Biochemist: A lone tyrosine stands out among the aliphatic and charged residues of a mostly helical site on our target, a bacterial RNA-binding protein. The binder is a nanobody, with residues numbered sequentially along each chain.

The target sequence is: MSKRHKDHQKIGDVLASFVQNSKLEKGLDNVRVERAWRECMGNGVQNYTNSLKLHNRTLYVSLSSSVLRQELSYGKDKIIAIINEELGKELVAKLILR

The starting nanobody is: EVQLVESGGGLVQAGGSLRLSCAASGFHPIILEVDWYRQAPGKQRVVVASIKGSGRTTYSNSVKGRFTISRDNAKNTVYLQMNSLKPEDTAVYYCAALALPLRSWEEYDYWGQGTQVTVSS

Predicted starting complex, target first:
């Protein structure tokens, strides 16, 4: 998604809008990452996914299967590439499977 | 190993409809994309519709507006709804899946055996 920026606002309005847009953007990024994981990894992986959290460009994924966690660990770079391609931007730099 | 089985082909009159199915069985890798190809007699195999793992779809110009690709993840099946069929749609239709087997993590193409679609005038 292309970045939507401030347009022609007073300085005070720009600061308030910038803070609110940052909060909204982080919330939207989390939803988008969760959707991207579900859609790209498929039902087989999603059924064992307890939760996801994106923090400081690190995606934390809690999995209920230790076997699946091991198998995915060998493909972390591929998973990151797949997720970022779906998102249209490089939101994820690191993947932690727990 | 993944096996793809197409079904739903057959004879239909021009203007008619068919729904093709591509069912995946066996090992459950990450599926990056599923494509429908067709090959008319004496012609090269060409893609007509694609659906990515994300659900995003694309179509060739020759089928856009008439064909719809869709997916049922619960059944591991991809469909091609073909409406307003024309004699030039006559071909063997193949599904192909681009996948990442979890063991190798290298992209691999799986192909079905094909299903014949014949559209009579």

Structural biologist: All the structures and binding changes here are computed predictions, not measurements. Each round is compared with the parent, the best design so far.

Biochemist: What does L32I, in the binder's CDR1, do?

Structural biologist: It is predicted to be neutral, so Leu32 stays. Isoleucine only moves the branch point of the hydrophobic side chain, and neither version can be placed reliably on the target.

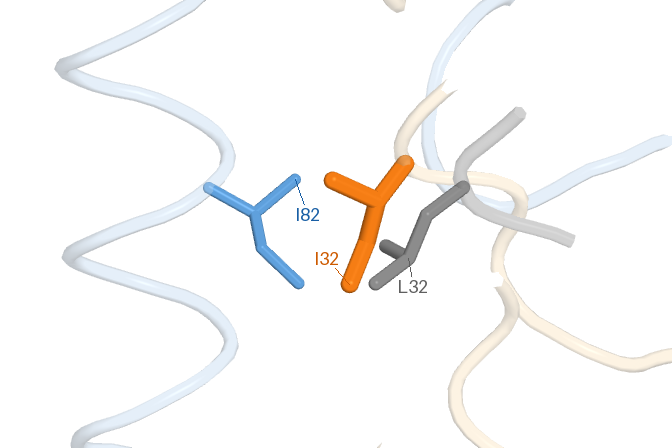
L32I near target Ile82, with the old side chain gray, the new one orange and the target residue blue. Dashes in these pictures mark polar contacts in a single prediction; the text follows the consensus of the predictions, so the two can differ.

Biochemist: And a larger residue there, L32W?

Structural biologist: That ranks lower. The binding mode is uncertain with either leucine or the bulky indole, so no contact explains the drop.

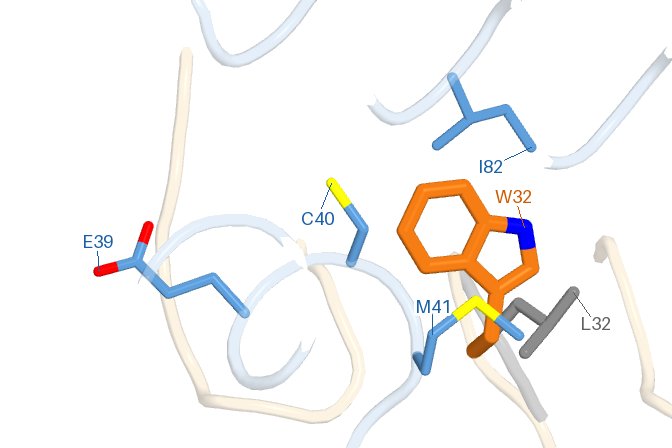
L32W with target Glu39, Cys40, Met41 and Ile82, the old binder laid onto the new pose.

Biochemist: What about a smaller one, L32A?

Structural biologist: Predicted affinity decreases, again without a dependable pose. Taken together, these substitutions suggest that position 32 prefers a medium-sized aliphatic side chain.

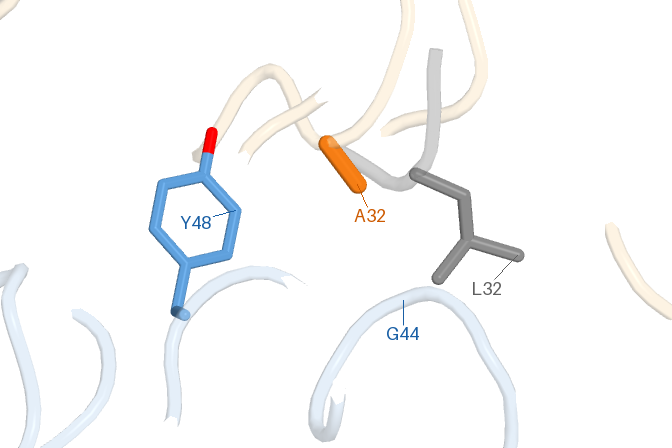
L32A with target Gly44 and Tyr48, the old binder laid onto the new pose.

Biochemist: How does S54G, in CDR2, fare?

Structural biologist: It ranks far higher and becomes the parent. The previously unsettled nanobody now has a defined placement, with the backbone of its Gly54 hydrogen-bonding to target Arg35. Glycine may let the loop take a shape, or make a close approach, that serine hinders.

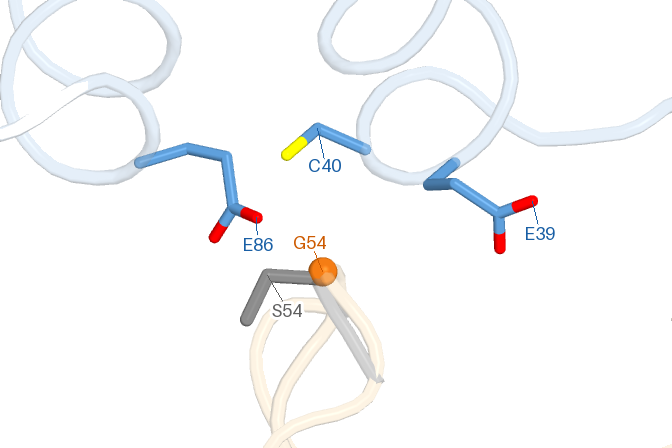
S54G with target Glu39, Cys40 and Glu86, the old binder laid onto the new pose.

Biochemist: What happens next door, with G53R?

Structural biologist: The predicted effect is strongly negative. Binder Gly53 just grazes target Glu39 and Cys40, and with arginine the pose becomes uncertain. A positive charge might seem suited to this acidic patch, but there is probably too little room for the side chain.

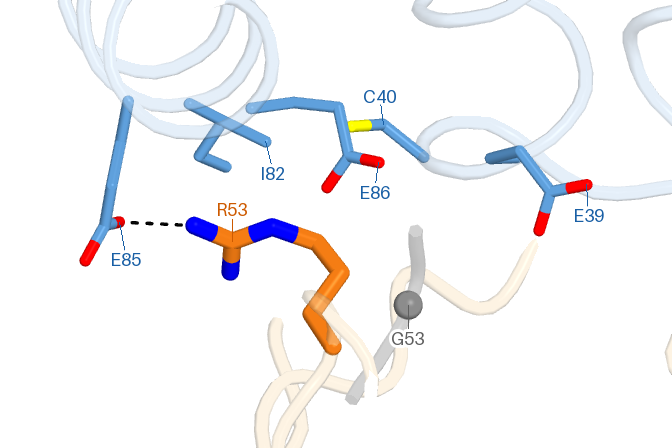
G53R with target Glu39, Cys40, Ile82, Glu85 and Glu86.

Biochemist: Suppose G53R comes with H28L in CDR1 and L102V in CDR3?

Structural biologist: The combination ranks far lower. In the parent, His28 has no stable partner and Leu102 rests against target Leu72; the variant has no reliable placement. Arg53 could account for that, given its effect alone, but this round cannot separate the substitutions.

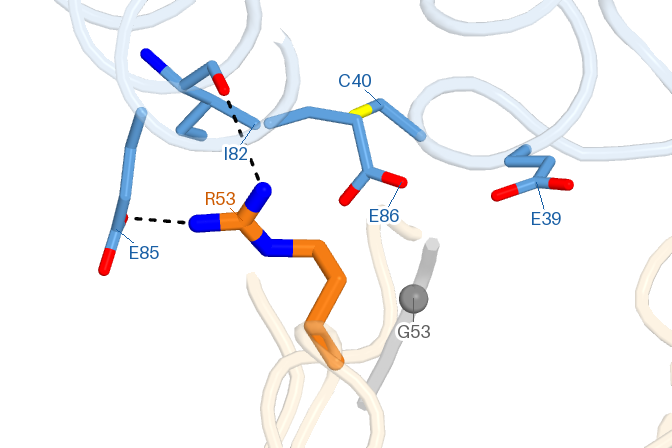
G53R in the combined variant, with target Glu39, Cys40, Ile82, Glu85 and Glu86.

Biochemist: What does L102V do by itself?

Structural biologist: It is expected to hurt this parent. Binder Leu102 packs against target Leu72, while valine meets both Glu71 and Leu72. The shorter side chain still reaches its hydrophobic partner, so the contacts do not explain the decline.

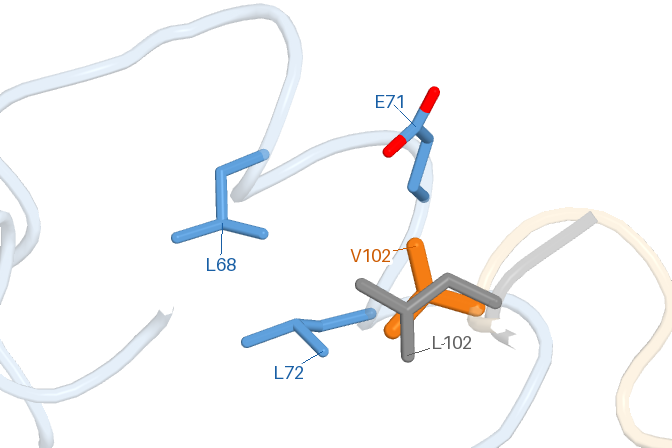
L102V with target Leu68, Glu71 and Leu72.

Biochemist: And W105Q, further along CDR3?

Structural biologist: Predicted affinity decreases sharply. Binder Trp105 lies against target Leu72, Tyr74, Gly75, Lys78 and Ile79. Its ring NH hydrogen-bonds to the backbone of target Glu71, and its own backbone bonds to Lys78. With glutamine, no clear binding mode remains. Glutamine can donate a hydrogen bond, but presumably cannot fill the space over the helix where target Gly75 has no side chain.

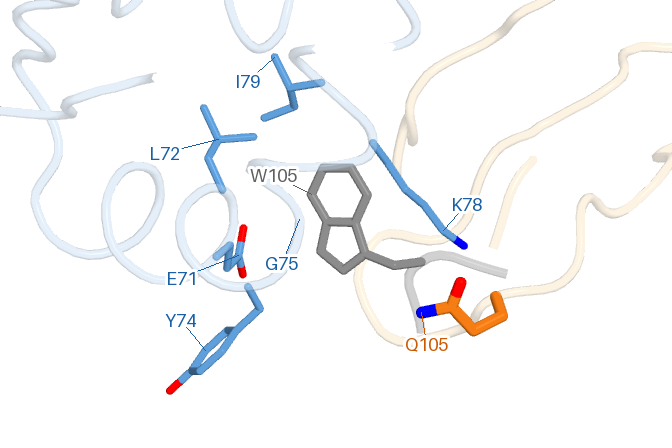
W105Q laid onto the parent's pose, with target Glu71, Leu72, Tyr74, Gly75, Lys78 and Ile79.

Biochemist: How about D35S in CDR1, together with G54L and R56Y in CDR2?

Structural biologist: That set is predicted to be strongly deleterious. Binder Asp35 has no consistent contact, Gly54 bonds to target Arg35, and Arg56 brushes target Glu86. After the substitutions, the placement is in doubt. Crowding at 54 or losing a positive charge near the glutamate could contribute, though neither is isolated here.

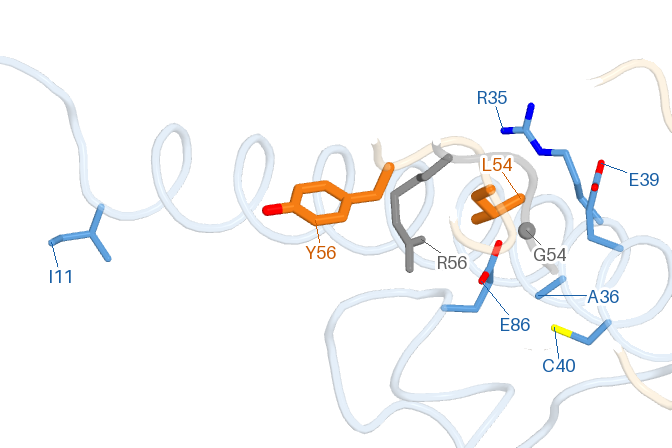
G54L and R56Y with target Ile11, Arg35, Ala36, Glu39, Cys40 and Glu86.

Biochemist: What comes of combining H28E, G53T and R56S?

Structural biologist: The variant ranks far lower and cannot be positioned with confidence. Binder His28 has no steady contact to lose, while Gly53 and Arg56 lightly touch the acidic surface around target Glu39 and Glu86. Making the binder more negative may be unfavorable there, and branched threonine may crowd position 53. The individual shares are unknown.

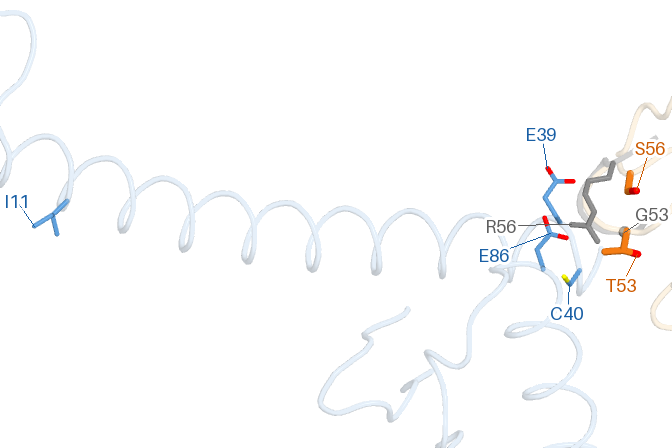
G53T and R56S with target Ile11, Glu39, Cys40 and Glu86.

Biochemist: Back in CDR3, what is the effect of L100W?

Structural biologist: The predicted effect is negative. Binder Leu100 only skims target Lys78 and Ile82, and tryptophan packs properly against both. However, binder Leu102 loses its contact with target Leu72, and Trp105 loses target Tyr74. The large ring seems to gain local packing at the expense of the rest of its loop.

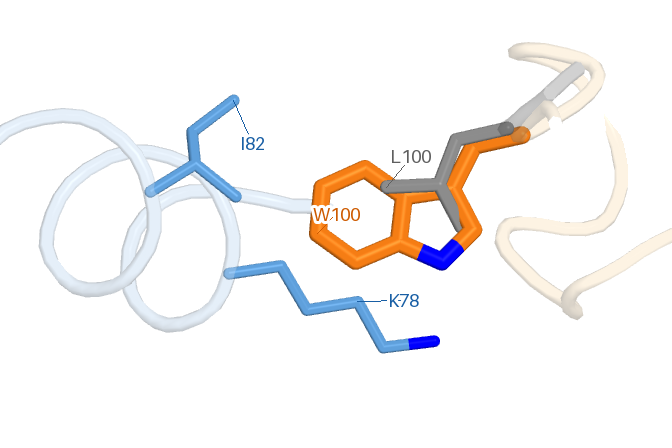
L100W with target Lys78 and Ile82.

Biochemist: How does W105R compare with the parent?

Structural biologist: It ranks far lower. The tryptophan's packing along the target helix and its bond to Glu71 give way to an uncertain pose. Arginine is large, but would bring a charge to hydrophobic surface beside target Lys78. Since glutamine also does poorly, the broad aromatic ring is probably what matters.

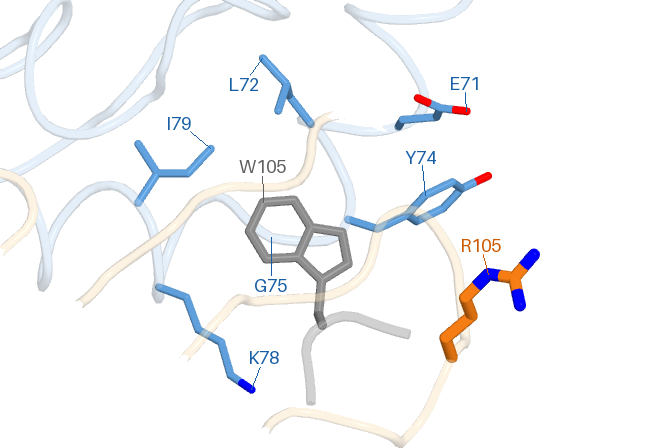
W105R laid onto the parent's pose, with target Glu71, Leu72, Tyr74, Gly75, Lys78 and Ile79.

Biochemist: What about G54M in CDR2?

Structural biologist: It is predicted to be deleterious. Glycine's backbone bond to target Arg35 is replaced by one to Glu86, and methionine lies against target Arg35, Ala36, Glu39 and Glu86. Those added contacts do not explain a loss. Glycine outranks both serine and methionine, which suggests that backbone freedom is worth more here than packing.

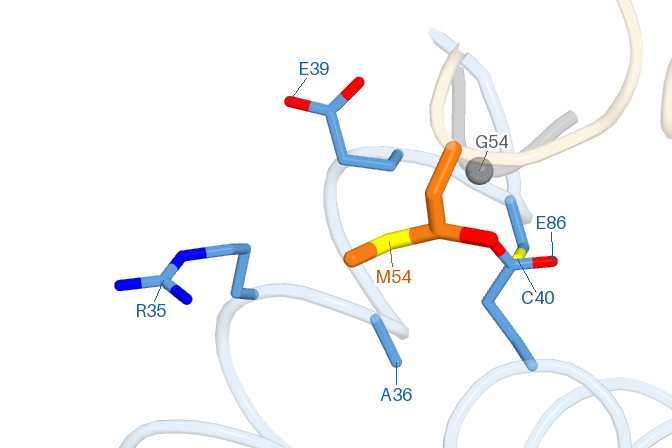
G54M with target Arg35, Ala36, Glu39, Cys40 and Glu86.

Biochemist: And H28I in CDR1, with L102V and R103S in CDR3?

Structural biologist: Predicted affinity increases greatly, and all three pass into the new parent. Where His28 has no stable partner, Ile28 packs against target Asn43, and its backbone hydrogen-bonds to that residue's backbone and side chain. Val102 keeps leucine's contact with target Leu72. Ser103 grazes target Glu71, whereas Arg103 makes no lasting contact.

The pose also shifts. Binder Gly26 gains a backbone bond to target Asn43, Phe27 settles on target Gly44, and Ile30 meets target Ile82. In the binder's framework, Arg71 loses a salt bridge to target Glu39, and Asn73 a backbone bond to Asn43. Closer engagement of CDR1 plausibly outweighs those losses, but this round alone cannot credit any one substitution.

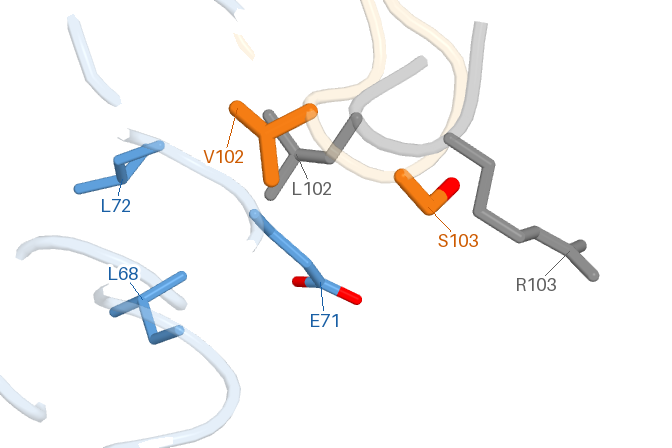
L102V and R103S with target Leu68, Glu71 and Leu72.

Biochemist: What does the reversal I28H do in this parent?

Structural biologist: It is expected to hurt badly. Histidine only brushes target Asn43 and Gly44, without isoleucine's backbone bonds, and binder Gly26 also loses its bond to Asn43. This isolates Ile28 as important. Its beta-branched side chain may hold the CDR1 backbone in a shape suited to pairing with the asparagine.

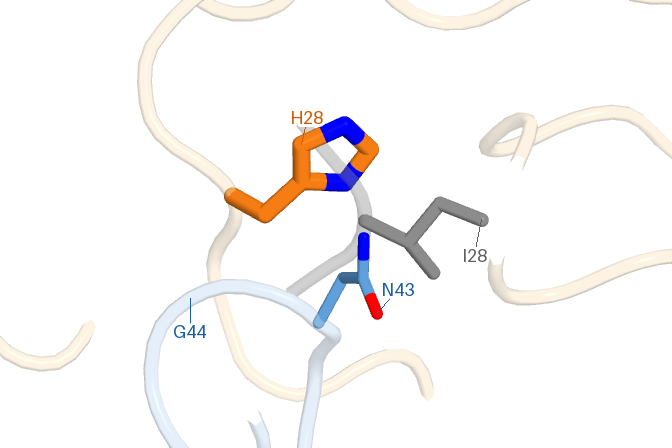
I28H with target Asn43 and Gly44.

Biochemist: What about its CDR1 neighbor, with F27Q?

Structural biologist: Predicted affinity decreases steeply. Binder Phe27 covers target Gly44, and the glutamine variant has no trustworthy pose. Glycine leaves the helix backbone exposed, which probably suits a flat ring better than a flexible polar chain. The phenylalanine may also support its own loop.

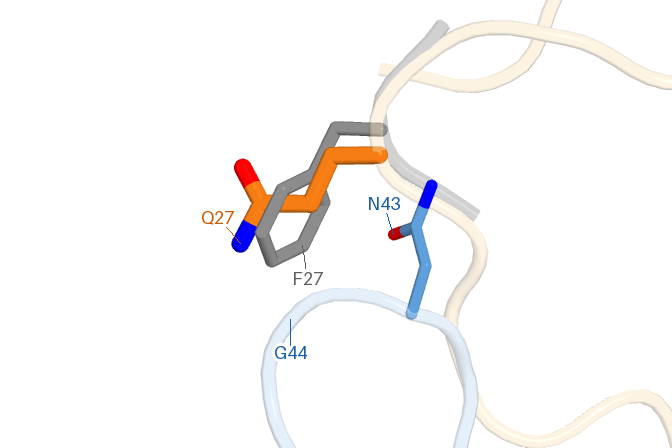
F27Q laid onto the parent's pose, with target Asn43 and Gly44.

Biochemist: And G26I, in the same loop?

Structural biologist: That ranks far lower. Binder Gly26 bonds through its backbone to target Asn43, while with isoleucine the placement is unresolved. A branched residue restricts backbone angles, so it may prevent the turn that presents CDR1 to the target.

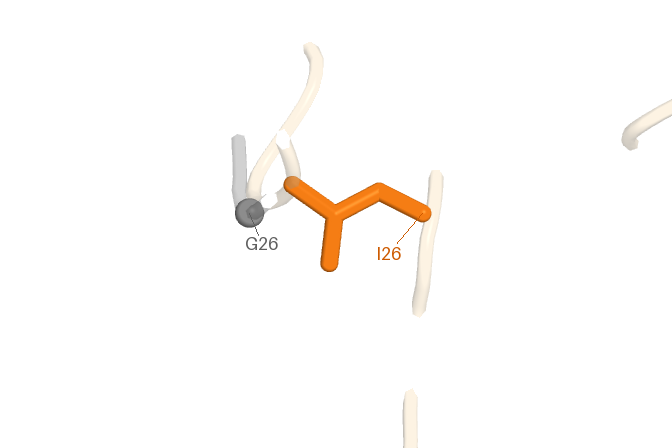
G26I laid onto the parent's pose, with no target residue close enough to be drawn.

Biochemist: How does the reversal V102L fare in CDR3?

Structural biologist: The predicted effect is strongly negative, so valine stays. Both residues contact target Leu72, and with leucine, binder Trp105 even gains a backbone bond to target Lys78, so the contacts offer no explanation. Valine ranks below leucine in the earlier parent and far above it here. Its value appears to depend on Ile28, Ser103 or both, perhaps through the shifted pose.

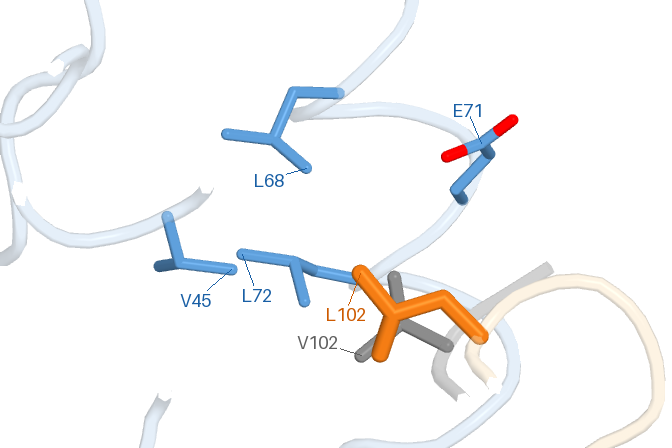
V102L with target Val45, Leu68, Glu71 and Leu72.

Biochemist: Which design is best overall?

Structural biologist: The one carrying H28I, S54G, L102V and R103S. It ranks far higher than the start, and its interface is predicted with confidence.

Its sequence is: EVQLVESGGGLVQAGGSLRLSCAASGFIPIILEVDWYRQAPGKQRVVVASIKGGGRTTYSNSVKGRFTISRDNAKNTVYLQMNSLKPEDTAVYYCAALALPVSSWEEYDYWGQGTQVTVSS

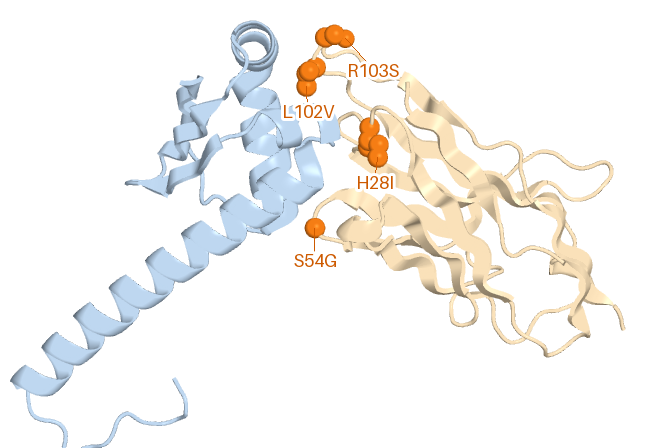
The whole final complex, with the target pale blue, the binder pale orange and the side chains that differ from the start as orange spheres.

Biochemist: So what does this target want from a binder?

Structural biologist: In CDR3, the predictions favor tryptophan at 105, lying along the target helix from Glu71 to Ile79. Beside it they favor an aliphatic residue at 102 against target Leu72, specifically valine in the final setting. In CDR1, they favor flexible Gly26, aromatic Phe27 and branched Ile28, which together engage target Asn43 and Gly44. Binder Ile30 and Leu32 add hydrophobic cover on target Ile82, with Ile30 also reaching Met41.

In CDR2, glycine is preferred at both 53 and 54, and the Gly54 backbone now bonds to target Glu86. The acidic surface also pairs with polar binder residues: Arg56 forms a salt bridge with target Glu85, Arg71 forms one with target Glu86, and Asn73 hydrogen-bonds to target Glu39, although no round tests those three individually.

The predictions argue against polar replacements for the aromatics at 27 and 105, against bulk at the loop glycines, and against tryptophan at 32 or 100. Extra contacts alone do not ensure higher predicted affinity, and a substitution that ranks lower in one parent can be favored in another.